Designing a small helical binder for a DUF3168 protein

An arginine is awkward to cover: its tip is charged and likes water, while its stem is greasy. This site on a DUF3168 domain-containing protein from Microbacteriaceae has several, spread over loops and strands among hydrophobic side chains. A binder has to decide where to offer charge and where to offer carbon.

The target sequence: MGIVLASALVPTRFVDVEVLVLDFLTARIDAPVHTTVPAERPARFVRLWRNGGAAANRIVDRPQVTVEAWSTDSADAADLANRCRDLLLGAYTPMTLVRGVTEVSGPYSTPDPDTETPRYRFTVQLTVRAKR

The starting design, a 65-residue minibinder with two helices joined by a loop: DSEEYKEELQKLKQKLIDEMMEDYEEEYEKMVKENGEVDDEELEKLFEKYDKQYDEIQEEFEKLQ

Modelled complex:
Amino acid sequence: MGIVLASALVPTRFVDVEVLVLDFLTARIDAPVHTTVPAERPARFVRLWRNGGAAANRIVDRPQVTVEAWSTDSADAADLANRCRDLLLGAYTPMTLVRGVTEVSGPYSTPDPDTETPRYRFTVQLTVRAKR
Amino acid sequence: DSEEYKEELQKLKQKLIDEMMEDYEEEYEKMVKENGEVDDEELEKLFEKYDKQYDEIQEEFEKLQ
């Protein structure tokens, strides 16, 4: 276009990081991955959700994602959480537009208050480039 | 050993990516300061430039592993 019409008015957007992390972990771990607690809860699964984080500007977002590993065995829940953590910190580059992952809080034990099911939780921050 | 080497490579790779992201943000902020707004064509060029740099960083570190 010879004239740049409404050039600065097109908003940039950011990918849905819950979908990105869901797909990334689903492909790489041997347990079901969900963004909510499923109605028929598996004995062993991973749950994740965006728990905050703010866009730095129109071209960078820094979401925080919490990941929670559940199992019938506390050591297994911890191992599963650490596996997810290691993947996110060390192998994130296949996630489209993700340019960094840093640890906000490492895995800690937090059994389900209703059932005492073993559960470990951690939080990472992603650095995400805007999408076109 | 091999595991420590891979960890050190990953740290160095991430440092370069972080520096690239600082440059990416700085270049954007400079465009905003000078022009007030950044149009789609300028954004596309910015994205393309830094996507290429990102790919180059990944390719270089792939060779070292």

Every structure and binding outcome here is computed, and none has been measured. Each variant is built on the running best and compared with it. Swaps are always in the binder, and target residues are identified as such.

1. Is D39->S predicted to be a gain-of-affinity substitution? Result: No, predicted affinity falls. Position 39 lies in the binder's loop, and neither aspartate nor serine keeps a hold on the target. The contacts leave the decline unexplained, and the starting design stays the running best.

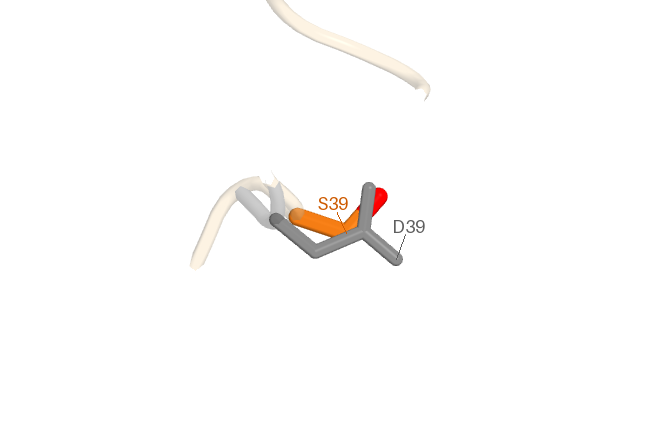
D39->S with the old binder laid onto the new pose; close-ups show old side chains gray, new ones orange and target residues blue, though none is near enough to draw here. Dashes in these pictures mark polar contacts in a single prediction; the text follows the consensus of the predictions, so the two can differ.

2. Is the modelled effect of Q14->V, D40->E, F47->L and Y54->R enhancing, neutral or detrimental? Result: Strongly detrimental. The variant cannot be placed reliably on the target, so only the old contacts can guide us. Q14 hydrogen-bonds to target Y92 and the backbone of target R99, which a valine side chain cannot do. D40 touches target V10, F47 lies against target I59, R129, A130 and R132, and Y54 rests on target R99. An arginine at 54 might repel that neighbor, but no swap is isolated.

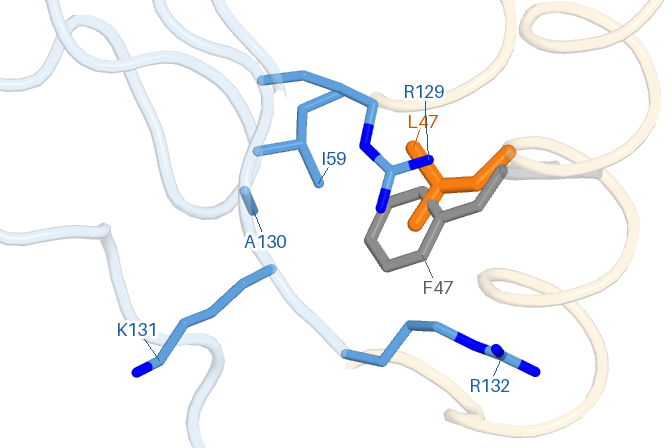
F47->L laid onto the earlier pose, with target I59, R129, A130, K131 and R132.

3. If we introduce Q14->E, Y28->F, E37->D and D40->S, should we expect the binder to improve? Result: No, expect a steep decline. Some changes look attractive: F28 extends from target I59 to N57 and R58, loop residue D37 gains a salt bridge to target R58, and S40 still meets target V10. But E14 gives up the glutamine's hydrogen bonds and only grazes target L89, while binder Y24 loses its bond to the target I59 backbone. Those losses may outweigh the gains.

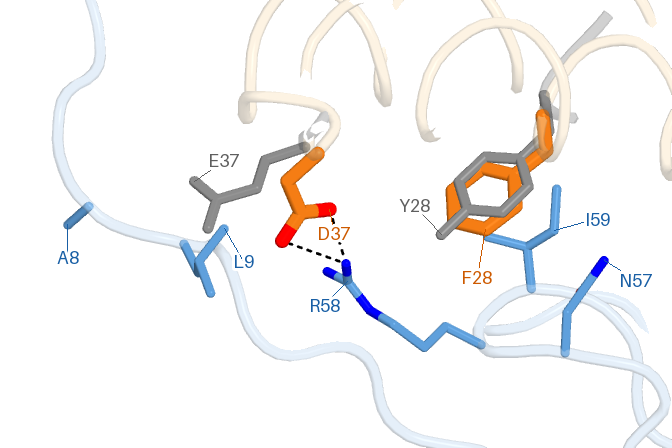
Y28->F and E37->D near target L9, N57, R58 and I59.

4. What is the predicted net effect of Q10->N, D39->Q, F47->W and Y54->M? Result: A large net loss in predicted binding. The binder adopts a different pose. W47 keeps target I59 and R129, but meets V60 and R99 in place of A130 and R132. M54 stays against target R99, while positions 10 and 39 offer little before or after. The larger ring may not fit the old seat, though the blame could be shared.

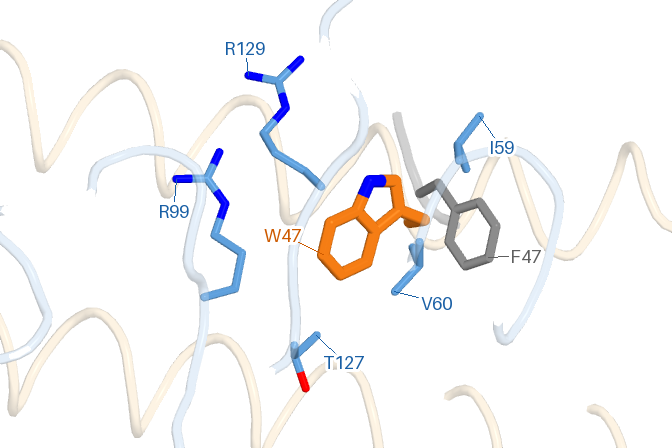
F47->W with the old binder laid onto the new pose, beside target I59, V60, R99, T127 and R129.

5. If the binder carries Y24->E, does its modelled binding get stronger? Result: Yes, it is predicted to get stronger. On the first helix, Y24 lies against target I59, V60 and R129 and hydrogen-bonds to the I59 backbone. Glutamate keeps only the R129 contact, but adds a salt bridge to it. Elsewhere, binder D40 pairs with target R132 and binder F47 reaches target K131. Matching the arginine's charge seems worth more here than the ring's broader coverage. This becomes the running best.

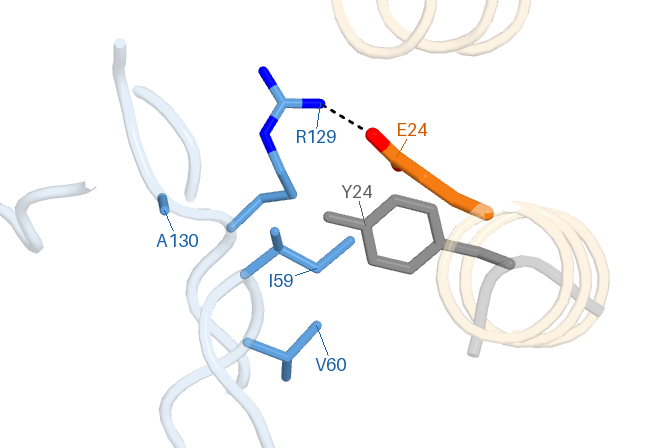
Y24->E beside target I59, V60, R129 and A130.

6. Is Y54->H expected to strengthen the binder's grip? Result: No, predicted binding stays roughly where it was. On the second helix, histidine rests against target R99 as tyrosine does, suggesting that either flat ring can cover that arginine. Binder E25 trades its salt bridge with target R62 for a hydrogen bond to target N57. The running best keeps Y54.

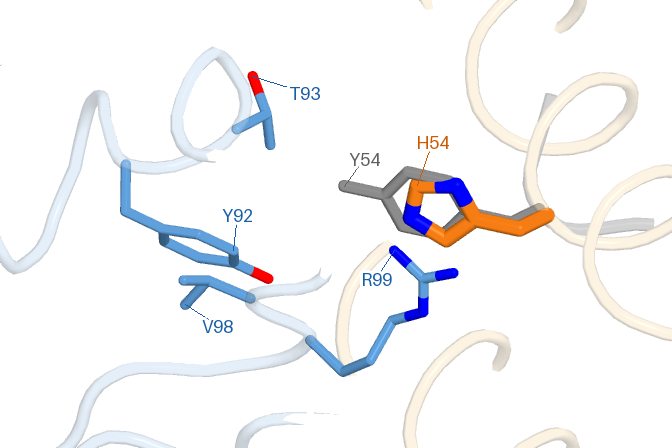
Y54->H beside target Y92, T93, V98 and R99.

7. Do E25->L, Y28->S, L46->E and F47->M together raise predicted affinity? Result: No, they reduce it sharply. L25 still touches target V60 but cannot keep the salt bridge to target R62. S28 hydrogen-bonds to target N57 while letting go of R58, position 46 loses its faint touch on target I59, and M47 retains most of the phenylalanine's neighbors. The pose shifts and binder Q14 loses its hydrogen bonds, so the damage may extend well beyond the swapped positions.

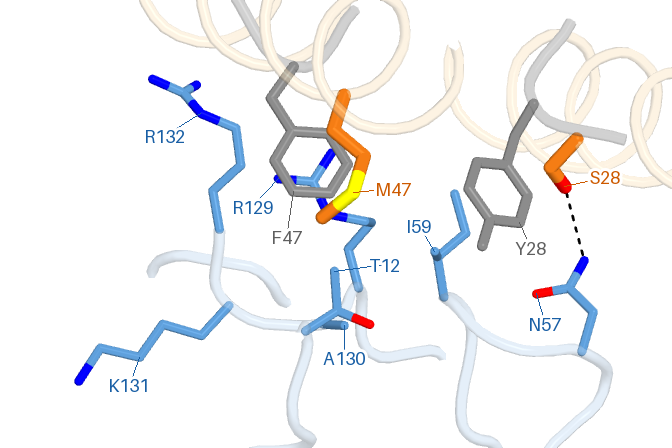
F47->M and Y28->S among target T12, N57, I59, R129 and R132.

8. How should we classify the computed effect of E24->K, E25->F, E34->M and N35->D? Result: Heavily detrimental. No trustworthy bound arrangement emerges. Positions 34 and 35 have no lasting target contacts in the running best, whereas E24 and E25 pair with target R129 and R62. Removing both acids and putting a positive charge at 24 is the likeliest explanation.

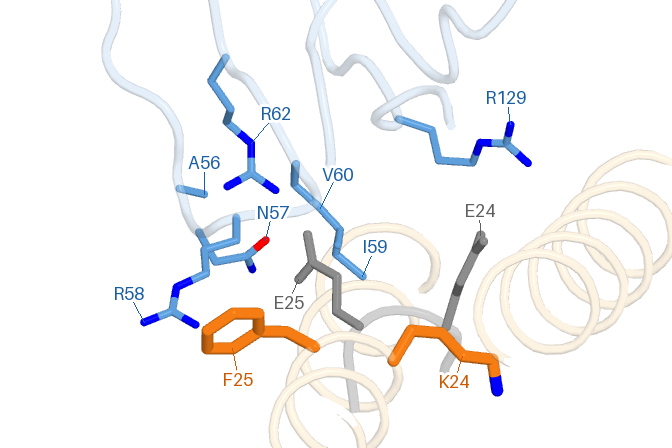
E25->F and E24->K with target N57, I59, V60, R62 and R129.

9. Should we expect improvement from E25->W, E29->Y, L43->W and Q58->S? Result: No, expect a large decline. W25 spreads over target N57, R58 and I59, abandoning the R62 salt bridge. W43 reaches target T12, I59, R129 and K131, where leucine meets only R132. Meanwhile, Y29 loses a marginal contact with target N57, S58 loses the hydrogen bond to target T93, and binder Q14 leaves target Y92. The extra coverage apparently does not repay the lost polar pairings.

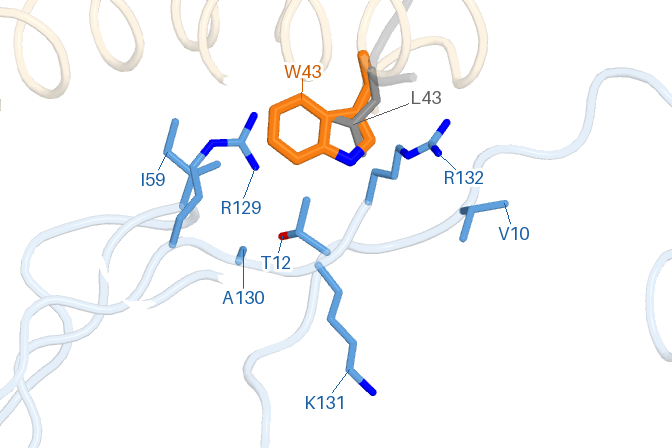
L43->W among target T12, I59, R129, K131 and R132.

10. What is the net effect on modelled binding of D40->E? Result: No real net effect is predicted. Near the start of the second helix, D40 touches target V10 and forms a salt bridge with target R132. The longer glutamate lies against target L9 instead. Binder E25 gains a hydrogen bond to target N57 and binder F47 reaches target T12, which may offset the loss. The swap is not kept.

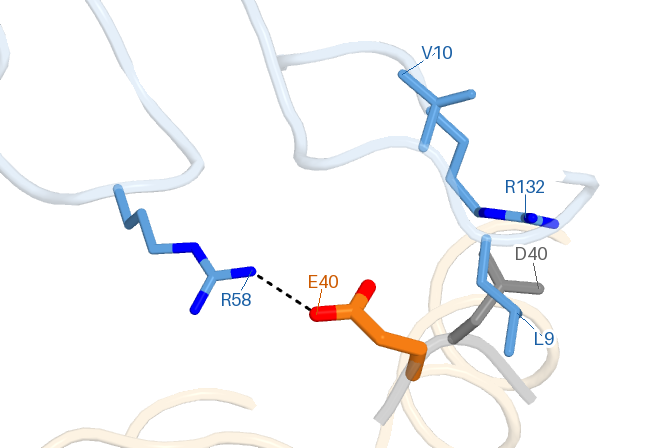
D40->E near target L9, V10, R58 and R132.

11. With E37->A, L43->K, L46->Q and F47->W, would predicted binding get stronger? Result: No, it would weaken greatly. The model finds no convincing way to dock this variant. In the running best, E37 touches target L9, L46 brushes target I59, and both L43 and F47 meet target R132. A lysine beside that arginine could be repelled, and tryptophan could crowd the seat of F47, but neither idea is tested alone.

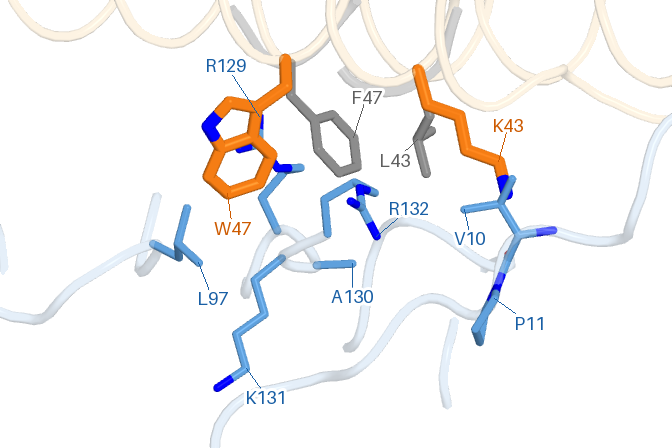
F47->W and L43->K laid onto the earlier pose, with target V10, R129, A130, K131 and R132.

12. Would E25->D, Y28->E, E34->N and L43->I tighten the modelled grip? Result: No, the predicted grip is far weaker. The variant's placement is too uncertain to read new contacts. Aspartate may be too short to reach target R62, glutamate lacks the ring that covers target R58 and I59, and isoleucine changes the shape offered to target R132. Position 34 has no regular partner to lose. Keeping the overall negative charge is evidently not enough.

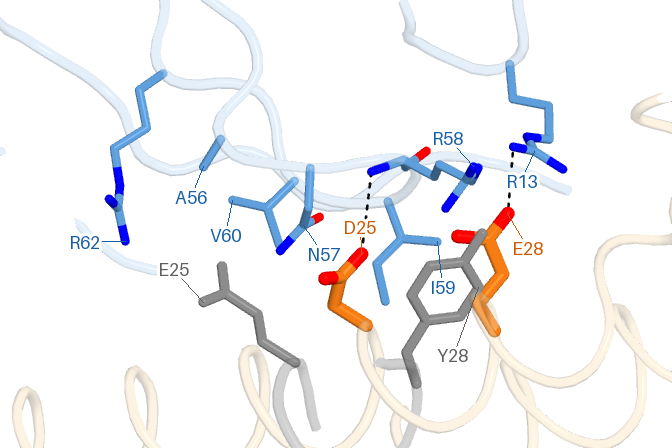
E25->D and Y28->E near target N57, R58, I59, V60 and R62.

13. Does combining M21->Q, E24->R, E25->S and D39->Y bring a predicted affinity gain? Result: No, predicted affinity drops steeply. There is no dependable model of this complex. In the running best, M21 lies along target R99 and R129, and D39 only skims target V10. As in variant 8, the acids facing target R129 and R62 both disappear and position 24 turns positive, a plausible shared cause.

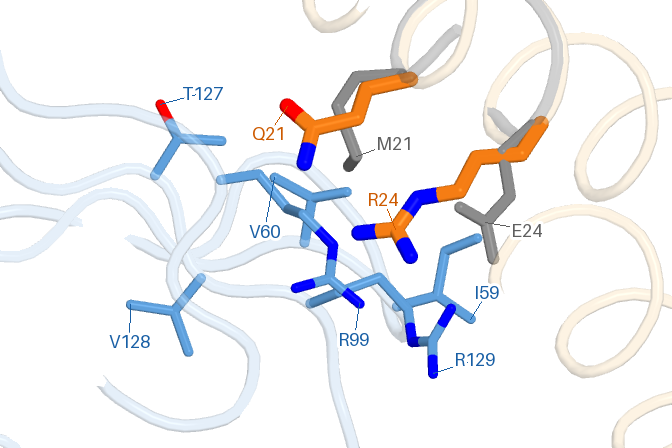
M21->Q and E24->R laid onto the earlier pose, with target I59, V60, R99, T127 and R129.

14. Is L43->F enhancing, neutral or detrimental in the prediction? Result: Severely detrimental. Phenylalanine keeps the leucine's contact with target R132 and adds target T12. But the pose shifts, and far away on the first helix, Q14 loses its hold on target Y92 and the R99 backbone. This lone swap suggests that a ring at 43 levers the binder out of position, which would also fit the tryptophan in variant 9.

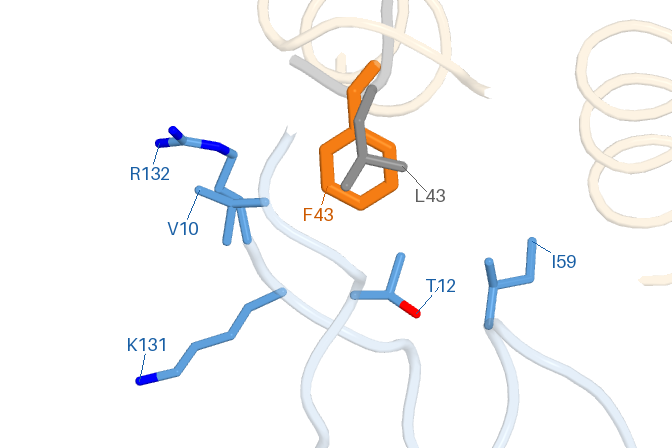
L43->F beside target V10, T12, I59, K131 and R132.

15. If we introduce E25->K, should we expect a better binder? Result: No, expect a decline. Glutamate lies against target V60 and pairs with target R62. Lysine does neither, making only glancing contact with target N57 and I59. Binder M21 picks up V60, apparently without compensating. The position seems to need an acid long enough to reach R62, consistent with every other replacement tried there.

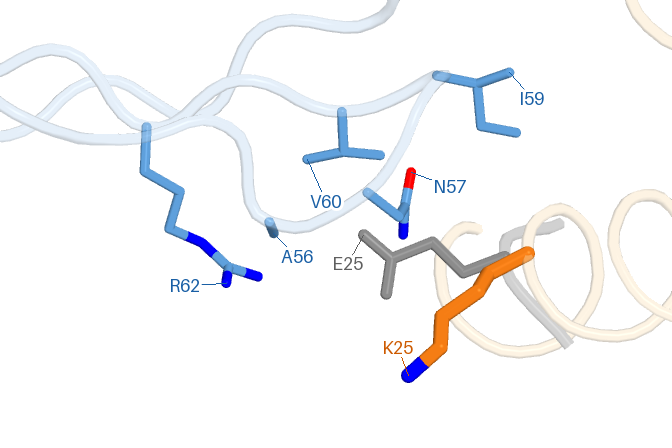
E25->K near target N57, I59, V60 and R62.

16. What is the predicted net effect of D39->S, D40->E, E48->D and Q58->L? Result: A net gain in predicted binding. E40 now forms salt bridges with target R13 and R58, while D48 pairs with target R132, the former partner of D40. E48 had no stable contact. L58 stays against target T93 without the glutamine's hydrogen bond, and S39 sits clear of the target. Binder V38 also gains a backbone hydrogen bond to target R58. Engaging more arginines may explain the gain, but no swap earns the credit alone: D39->S by itself hurt the starting design, and D40->E by itself was neutral. All four enter the running best.

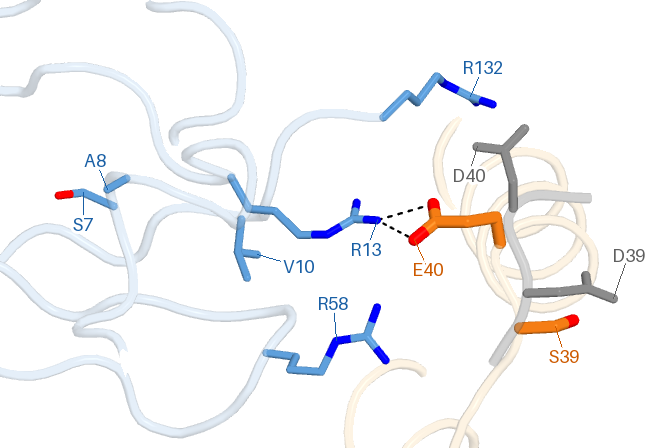
D40->E and D39->S near target V10, R13, R58 and R132.

17. If this running best carries Y54->H, would its modelled binding get stronger? Result: No, it is predicted to stay about the same. Histidine again takes over the contact with target R99, and the loss of binder V38's backbone bond to target R58 has little apparent cost. Tyrosine stays.

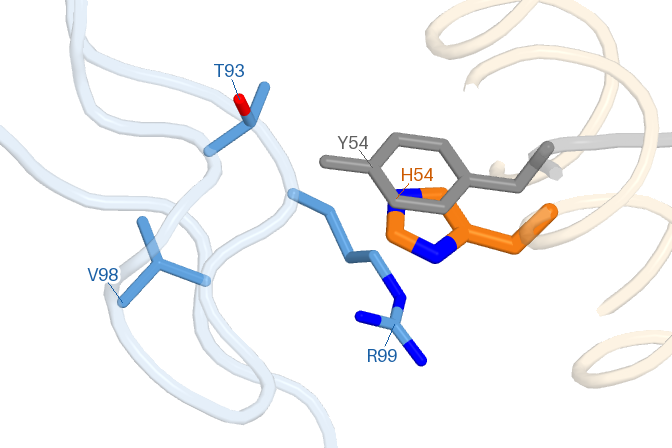
Y54->H beside target T93, V98 and R99.

18. Would Q14->L, Y28->W, E44->I and L46->Y strengthen the predicted grip? Result: No, they are predicted to weaken it. L14 meets target G90 and Y92 but cannot hydrogen-bond to Y92, and I44 forfeits a salt bridge with target R132. W28 covers the same target loop as tyrosine, while Y46, like leucine, scarcely reaches target I59. Trading polar partners for hydrophobic bulk is the probable cost, and the swaps are dropped.

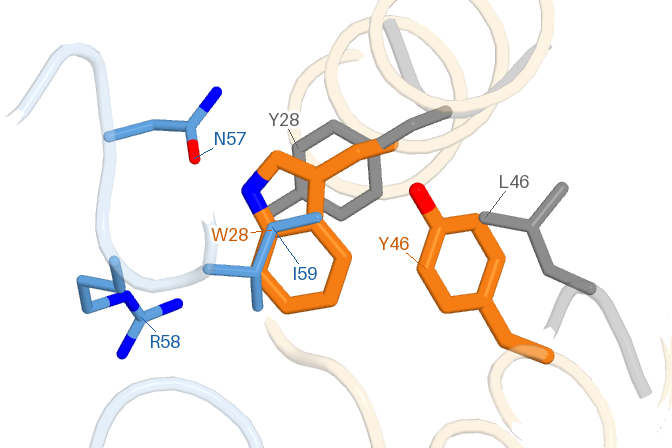
Y28->W and L46->Y near target N57, R58 and I59.

The best design overall is variant 16, carrying Y24->E, D39->S, D40->E, E48->D and Q58->L. It is predicted to bind better than the start, with a confidently modelled interface.

Its sequence: DSEEYKEELQKLKQKLIDEMMEDEEEEYEKMVKENGEVSEEELEKLFDKYDKQYDEILEEFEKLQ

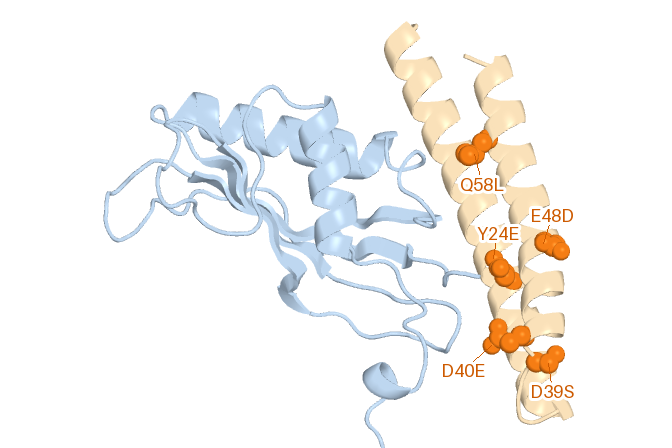
The final complex, with the target pale blue, the binder pale orange and side chains that differ from the start as orange spheres.

The predictions favor acids placed within reach of the target's arginines. Binder E24 pairs with target R129, E25 with target R62, and E40 with target R13 and R58. Binder E44 and D48 meet target R132, and D51 links target R99, R129 and R132. Single swaps give the clearest support for glutamate at 24 and 25.

Between those charges, the models favor well-fitted hydrophobic surfaces. Binder F47 sits against target I59, R129 and R132, and Y28 covers the target loop from N57 to I59. Binder I17, M21 and a ring at 54, either tyrosine or histidine, surround target R99. Toward the edge, binder Q14 hydrogen-bonds to target Y92 and L58 rests on target T93.

The predictions disfavor a positive charge at 25 and an aromatic ring in place of L43. They also caution against a positive charge at 24 and against replacing Q14 or F47, although those changes only ever came with other swaps. Extra contact is a poor bargain in these models when it displaces the polar pairings already in place.